Researcher: How does a binder grip a patch of loops where oily and aromatic side chains are interspersed with lysines? That is the problem posed by this BspA family leucine-rich repeat surface protein from Mycoplasma capricolum.

The target sequence is: MTIVQKNTKKVPKHLPLKINSLDETFKGLKSEKIENLEKWDTKNIKFLTKTFVDTDNFNQSINSWDVSNVIDMTKAFAGAKKFNIKFKFLRYIKG

The starting nanobody, numbered sequentially along its chain, is: QVQLQESGGGLVMTGGSLRLSCAVSGRPFNVFNYAWFRQAPGKEREFVSGMNVAADSTYSADSVKDRFTISRDKTKNTVYLQMNSLKPEDTAVYYCAANNTFSTGPITDPKEYNYWGQGTQVTVSS

Modelled complex:
Amino acid sequence: MTIVQKNTKKVPKHLPLKINSLDETFKGLKSEKIENLEKWDTKNIKFLTKTFVDTDNFNQSINSWDVSNVIDMTKAFAGAKKFNIKFKFLRYIKG
Amino acid sequence: QVQLQESGGGLVMTGGSLRLSCAVSGRPFNVFNYAWFRQAPGKEREFVSGMNVAADSTYSADSVKDRFTISRDKTKNTVYLQMNSLKPEDTAVYYCAANNTFSTGPITDPKEYNYWGQGTQVTVSS
């Protein structure tokens, strides 16, 4: 999926089912929250690599995401300057 | 299920070095947070060093932070603990552990870890 604009505050309500990677999708995001992000059906996502890397203000819970099929989450929040929400995914990575 | 197998323990003199390995199999390597714990006879299992995959960070207990370094090699699906300047008080069984829940901060409580290796003995003699 293509990297979004840094000031993005809203995404489409539905994530296309063919998308299996959110690699770098929100890299450098400046927004604190993104409308509809929590509503995405993420069951087909395999990669969360660098998804929120180097974000400035992002601090939104995404514990609604089904990450059970994720195989790589390296650096998903590396350099996320203001991210401090503690949460556990409802559908956690299969171990 | 994920499987963790420690190796590299043994007998070493005070001031010596060892590198422990933790081979990870059965599940994708890059979705777990990893840590090393240790347990001396008659004592509680205690945190040694850990890594958070989402934050790309490492952290260590104060008692070892200048001497022990956690690392990984994802091409070998292996977590390491480099132990330098060993002391008799480092004598313990060392355990590799994995956590499959999301966090961006340190995870130092053994109850947060769902998967454990069988342990490898490290003995530091005078």

Modeller: Every structure and outcome here is a prediction, not a measurement. At the start, the binder's CDR1 lies against target residues 70 to 73 and the chain's end, CDR2 pairs with the backbone from 75 to 78, and CDR3 reaches a cluster of phenylalanines. Each trial mutates the working design, the best binder so far.

Researcher: How do P28L and Y115D affect recognition of the target?

Modeller: Predicted recognition is essentially the same, so neither is kept. In CDR1, leucine rests on target I71 as proline does. In CDR3, aspartate gives up the tyrosine's contact with target G95, and binder R27 lets go of target K94 and G95. That suggests these contacts at the chain's end matter little.

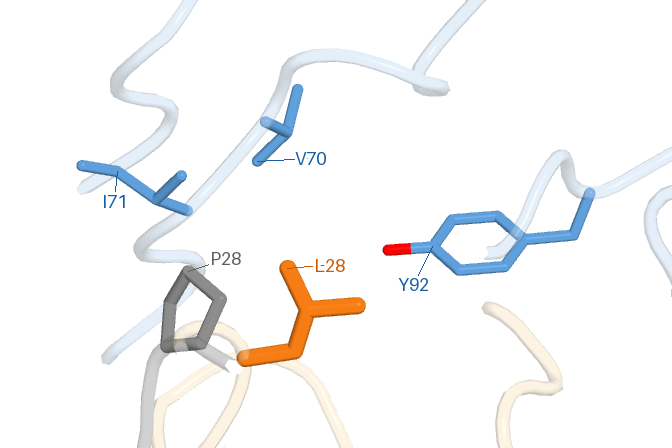
P28L near target V70, I71 and Y92, with the old side chain gray, the new one orange and target residues blue. These views use one predicted model apiece and draw its polar contacts as dashes; the text follows the consensus of the predictions, so the two can differ.

Researcher: Does P28E with T104E weaken or strengthen the association?

Modeller: It weakens it greatly in the model, and both are dropped. Binder E28 trades target I71 for a salt bridge with target R91, and binder R27 again lets go. In CDR3, T104 lies against target F77 and F83, whereas glutamate only grazes that area. A charge may suit this aromatic surface poorly, though either mutation could be responsible.

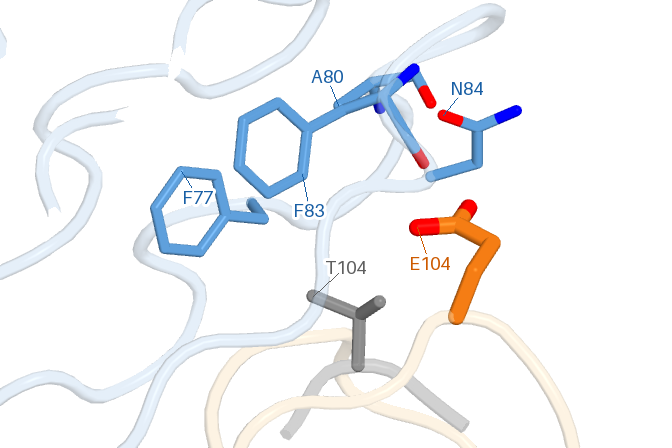
T104E with target F77, A80, F83 and N84.

Researcher: Would P28Y be a step backward?

Modeller: No, the prediction is more like standing still, so proline stays. Tyrosine leans on target I93 instead of I71, which binder R27 takes up after leaving target K94 and G95. CDR1 seems able to rearrange around a large uncharged residue here.

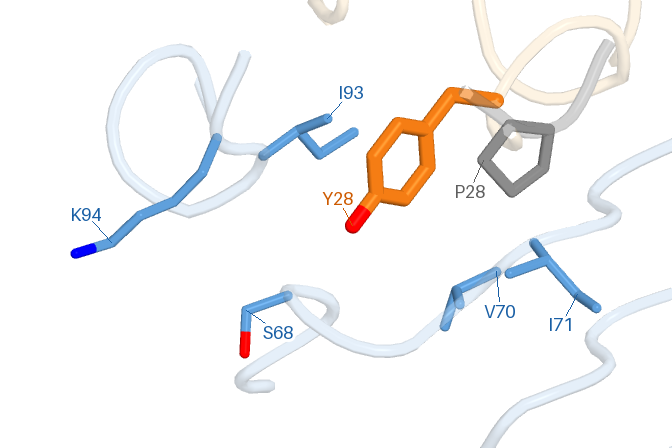
P28Y with target S68, V70, I71, I93 and K94.

Researcher: What do T104W and Y115H do to recognition?

Modeller: Predicted recognition suffers badly, and neither is kept. The variant has no reliable placement, so I cannot describe new contacts. Since Y115D is tolerated in the first trial, I suspect the tryptophan, which may be too bulky where threonine meets target F77 and F83.

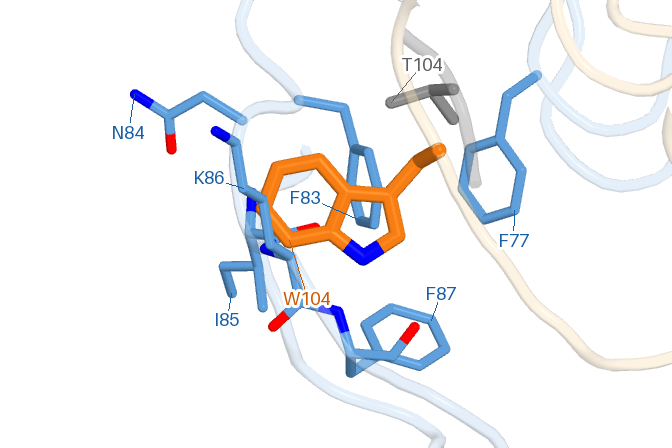
T104W laid onto the earlier design's pose, with target F77, F83, N84, I85, K86 and F87.

Researcher: Is the association weaker or stronger with R27K and A54D?

Modeller: It is predicted to be much weaker, so both go. Lysine loses the arginine's hold on target K94 and G95, but earlier variants lose that harmlessly. In CDR2, D54 keeps alanine's backbone hydrogen bonds to target A76, F77 and A78 while pressing a carboxylate against F77. Shielding that charge from water is the likelier cost.

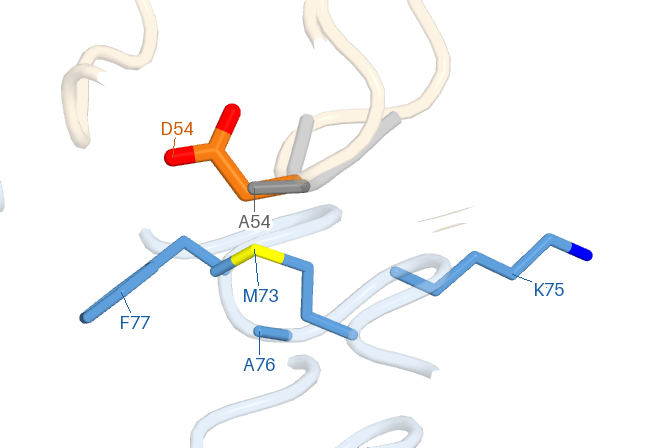
A54D with target M73, K75, A76 and F77.

Researcher: Would A54P with F102S set the binder back?

Modeller: Yes, predicted binding worsens, and the pair is dropped. Proline keeps the backbone pairing and adds packing against target M73 and F77. In CDR3, F102 nestles among target M73, F77, F83, F87 and F89; serine retains only F87 and F89, with a new backbone hydrogen bond to F87. Proline may not make up for the missing ring.

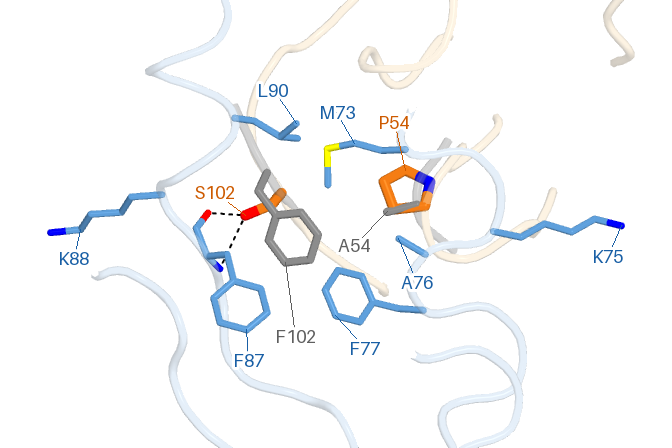
F102S and A54P with target M73, K75, A76, F77, F87, K88 and L90.

Researcher: Can you help me understand the effect of P110A on recognition?

Modeller: It looks essentially the same in the model, and the starting design remains the working design. Neither side chain at this CDR3 position makes steady contact with the target, so the proline's rigidity seems dispensable.

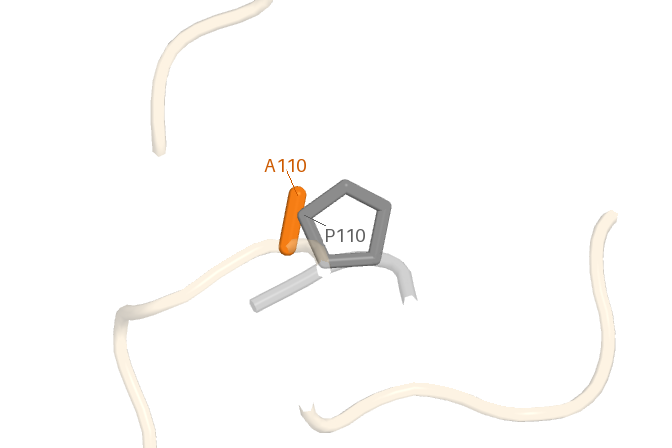
P110A, with no target residue close enough to be drawn.

Researcher: Does the A54L and F102N variant weaken or strengthen the association?

Modeller: It strengthens the predicted association and becomes the working design. Leucine preserves the backbone pairing and reaches target M73, F77 and F87. Asparagine gives up the phenylalanine's packing and makes a backbone hydrogen bond to target F87. Leucine plausibly covers some of the oily surface the ring vacates, but this trial cannot separate the mutations.

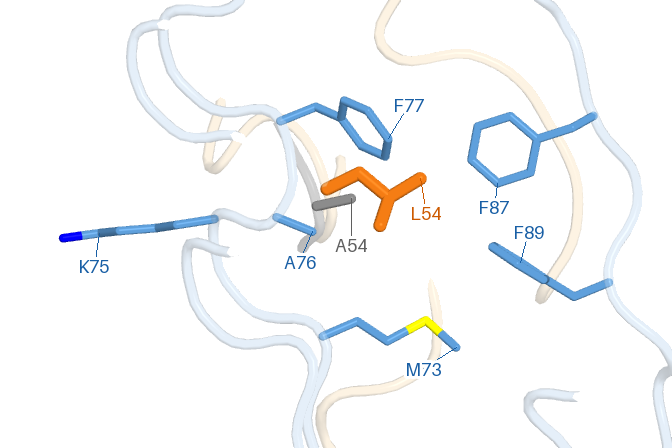
A54L with target M73, K75, A76, F77, F87 and F89.

Researcher: Would N30I with V53M be a step backward?

Modeller: Yes, a large one in the prediction, with no trustworthy pose, so neither is kept. In CDR1, N30 hydrogen-bonds to target D72 and pairs with the backbone of M73; in CDR2, V53 touches target T74 and pairs with K75. Isoleucine cannot offer a polar side chain to the aspartate, and the longer methionine might disturb the backbone pairing.

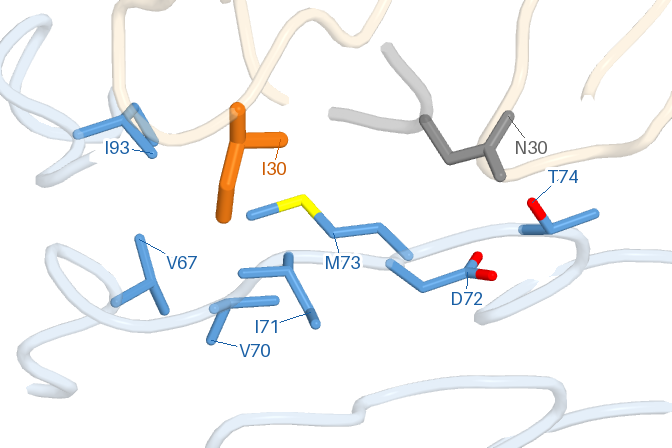
N30I laid onto the earlier design's pose, with target V67, V70, I71, D72, M73, T74 and I93.

Researcher: How does recognition respond to V31A and L54A?

Modeller: It suffers badly in the model, which finds no convincing pose, and both are dropped. In CDR1, V31 covers target V70, I71 and M73, while L54 covers target M73, F77 and F87. Shortening both, with the ring at binder position 102 already gone, probably leaves too little hydrophobic contact.

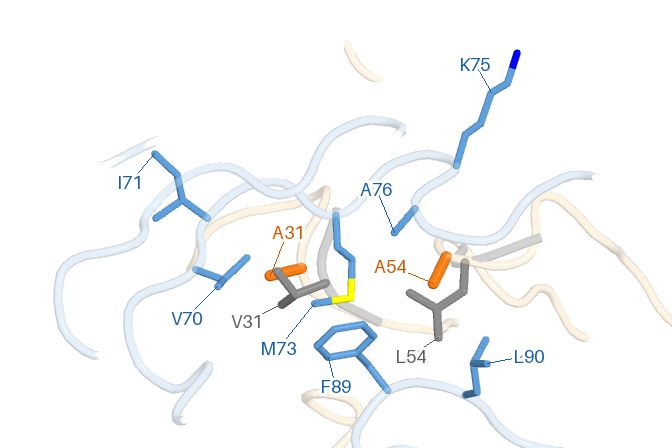
L54A and V31A with target V70, I71, M73, K75, A76, F89 and L90.

Researcher: Does N102F loosen or tighten the association?

Modeller: It tightens the predicted association and is carried forward. The restored ring sits against target M73, F87 and F89, and the backbone bond to F87 survives. Nearby, binder N100 gains contact with target Y92, T101 with target K86, and T104 bonds to the backbone of target F83. The working design now differs from the start only by A54L, so leucine is itself a predicted gain, and it works better alongside the ring.

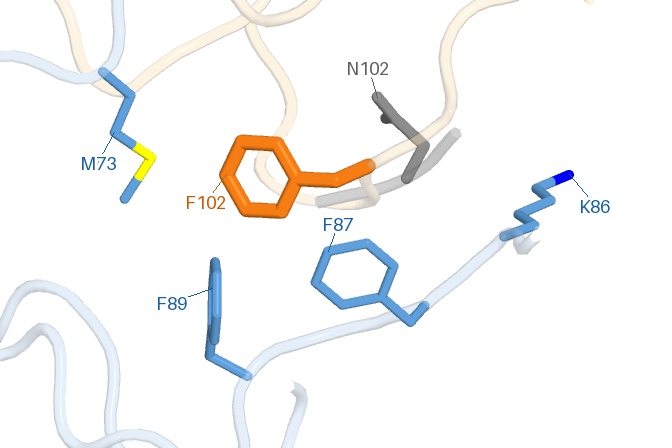
N102F with target M73, K86, F87 and F89.

Researcher: Would P28H with N30T be a setback?

Modeller: Yes, predicted binding worsens sharply, and neither stays. Histidine loses target I71. Threonine loses the asparagine's bonds to target D72 and M73 and merely brushes Y92. CDR1 shifts, pulling binder V31 off target V70 and I71. Because position 28 tolerates leucine and tyrosine, I suspect N30T more, without proof.

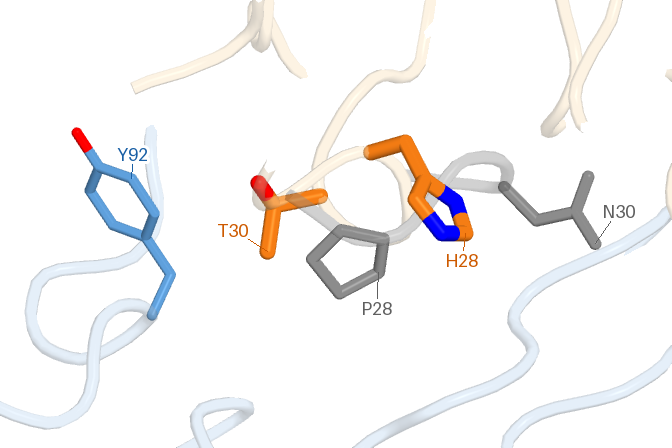
N30T and P28H near target Y92, with the old binder laid onto the new pose.

Researcher: What effect does E112D have on recognition?

Modeller: Essentially none is predicted, so glutamate stays. In the working design this CDR3 residue forms a salt bridge with target K86, and the shorter aspartate does too. The flexible lysine can presumably reach either acid.

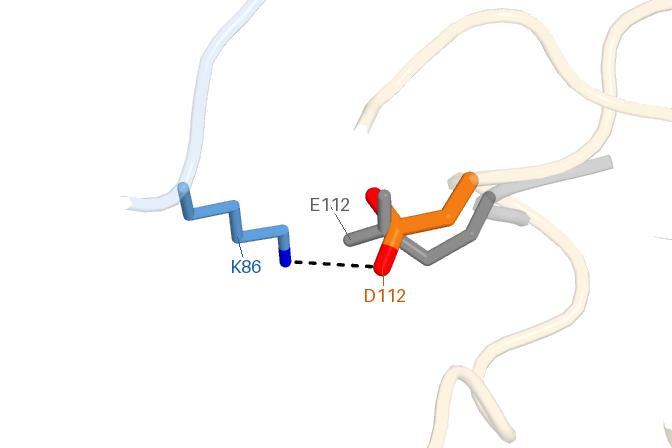
E112D with target K86.

Researcher: Do V53S and D56Q weaken or strengthen the association?

Modeller: They weaken it greatly in the model, leaving no dependable pose, and are discarded. In CDR2, V53 pairs with the backbone of target K75 while D56 forms a salt bridge with its side chain. Glutamine removes the charge, and serine favors an extended backbone less than valine does. Either could loosen the loop's hold.

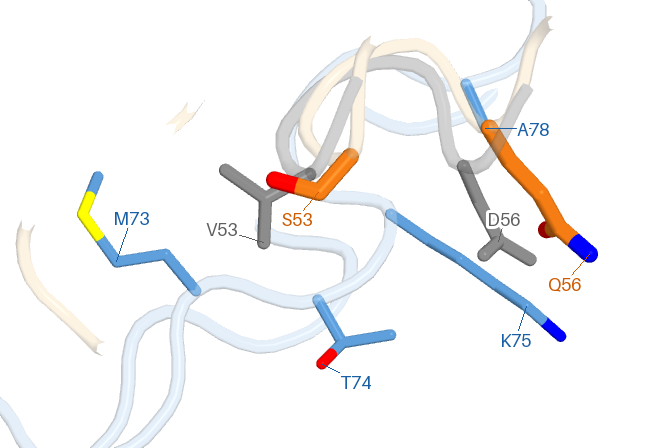
D56Q and V53S with target M73, T74, K75 and A78.

Researcher: Would L54F be a step backward?

Modeller: Yes, predicted binding worsens, so leucine stays. Phenylalanine keeps the backbone pairing and touches target M73, but loses leucine's contact with target F77, which binder F102 picks up. I infer that the rigid ring fits this space less well than a branched aliphatic chain.

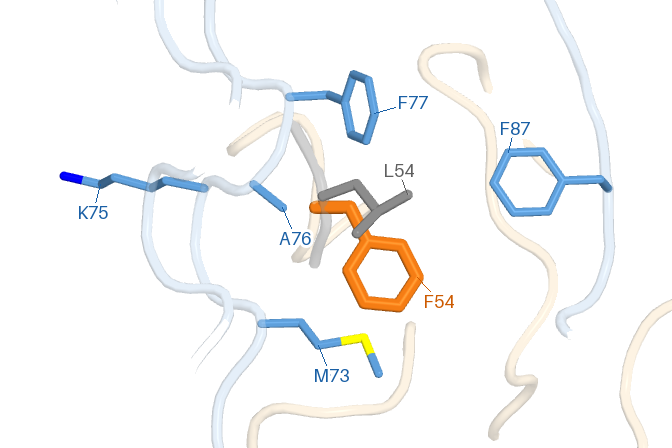
L54F with target M73, K75, A76, F77 and F87.

Researcher: How do L54I and N99S change recognition?

Modeller: Predicted recognition improves, and both enter the working design. Isoleucine keeps the backbone bonds and lies against target A76 and F77 instead of M73 and F77. Its branching near the backbone may suit the extended pairing. Position 99 in CDR3 has no steady target contact before or after, but could shape the loop, so the credit is unresolved. The gain comes despite binder N30 losing its hydrogen bond to target D72.

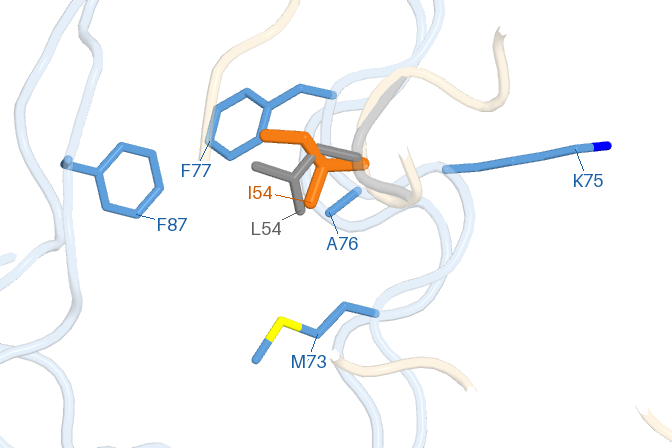
L54I with target M73, K75, A76, F77 and F87.

Researcher: Is the association weaker or stronger with Y34F and N100F?

Modeller: Neither, by the prediction, and they are not kept. Position 34 in CDR1 stays clear of the target, and F100 rests on target Y92 as asparagine does. Binder N30 regains its bond to target D72, while binder V31 and F32 lose their contacts with target Y92. These shifts may cancel out.

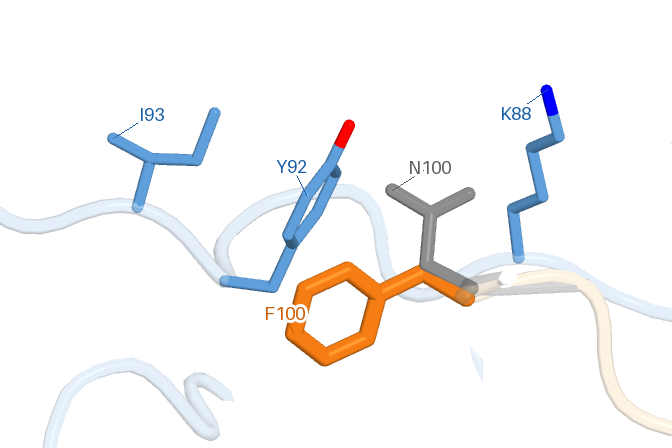
N100F with target K88, Y92 and I93.

Researcher: Would V31A with N114T set the binder back?

Modeller: Yes, predicted binding worsens greatly, and both are dropped. Valine sits against target V70, I71 and M73 and hydrogen-bonds through the backbone to Y92; alanine hardly reaches any of them. In CDR3, position 114 only skims target K88 either way. The lost valine packing is the likelier cause, though V31A is never tried alone.

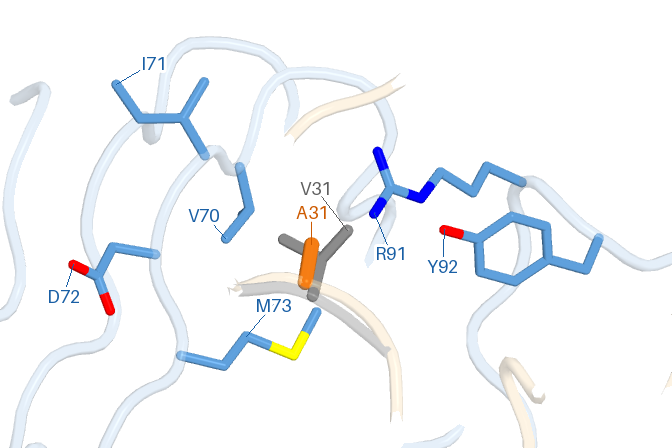
V31A with target V70, I71, D72, M73, R91 and Y92.

Researcher: Which design comes out best overall?

Modeller: The one carrying A54I and N99S relative to the start, with F102 restored. Its predicted binding is far better than the start's, and its interface is modelled with confidence.

Its sequence is: QVQLQESGGGLVMTGGSLRLSCAVSGRPFNVFNYAWFRQAPGKEREFVSGMNVIADSTYSADSVKDRFTISRDKTKNTVYLQMNSLKPEDTAVYYCAASNTFSTGPITDPKEYNYWGQGTQVTVSS

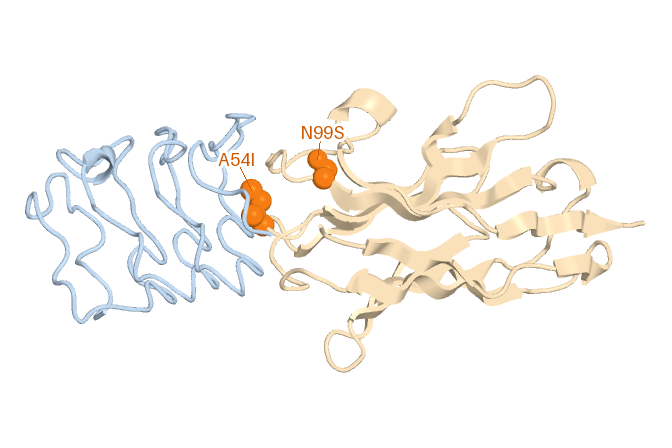
The whole final complex, with the target pale blue, the binder pale orange and side chains that differ from the start as orange spheres.

Researcher: So what does this target want from a binder?

Modeller: The predictions favor hydrophobic packing framed by backbone hydrogen bonds. Binder position 54 does best with leucine or isoleucine beside target F77, position 102 with phenylalanine against target M73, F87 and F89, and position 31 apparently with valine over target V70, I71 and M73. They also favor keeping binder N30 and V53, which pair with the target backbone, and acids at 56 and 112 facing target K75 and K86, although the evidence for N30, V53 and D56 comes from paired mutations and 112 is only tested with acids.

Binder positions 34, 100 and 110 tolerate the changes tried, and contacts with target K94 and G95 look dispensable. The predictions argue against phenylalanine at 54 and, less certainly, against a charge there, charge or bulk at 104, and shrinking the side chain at 31.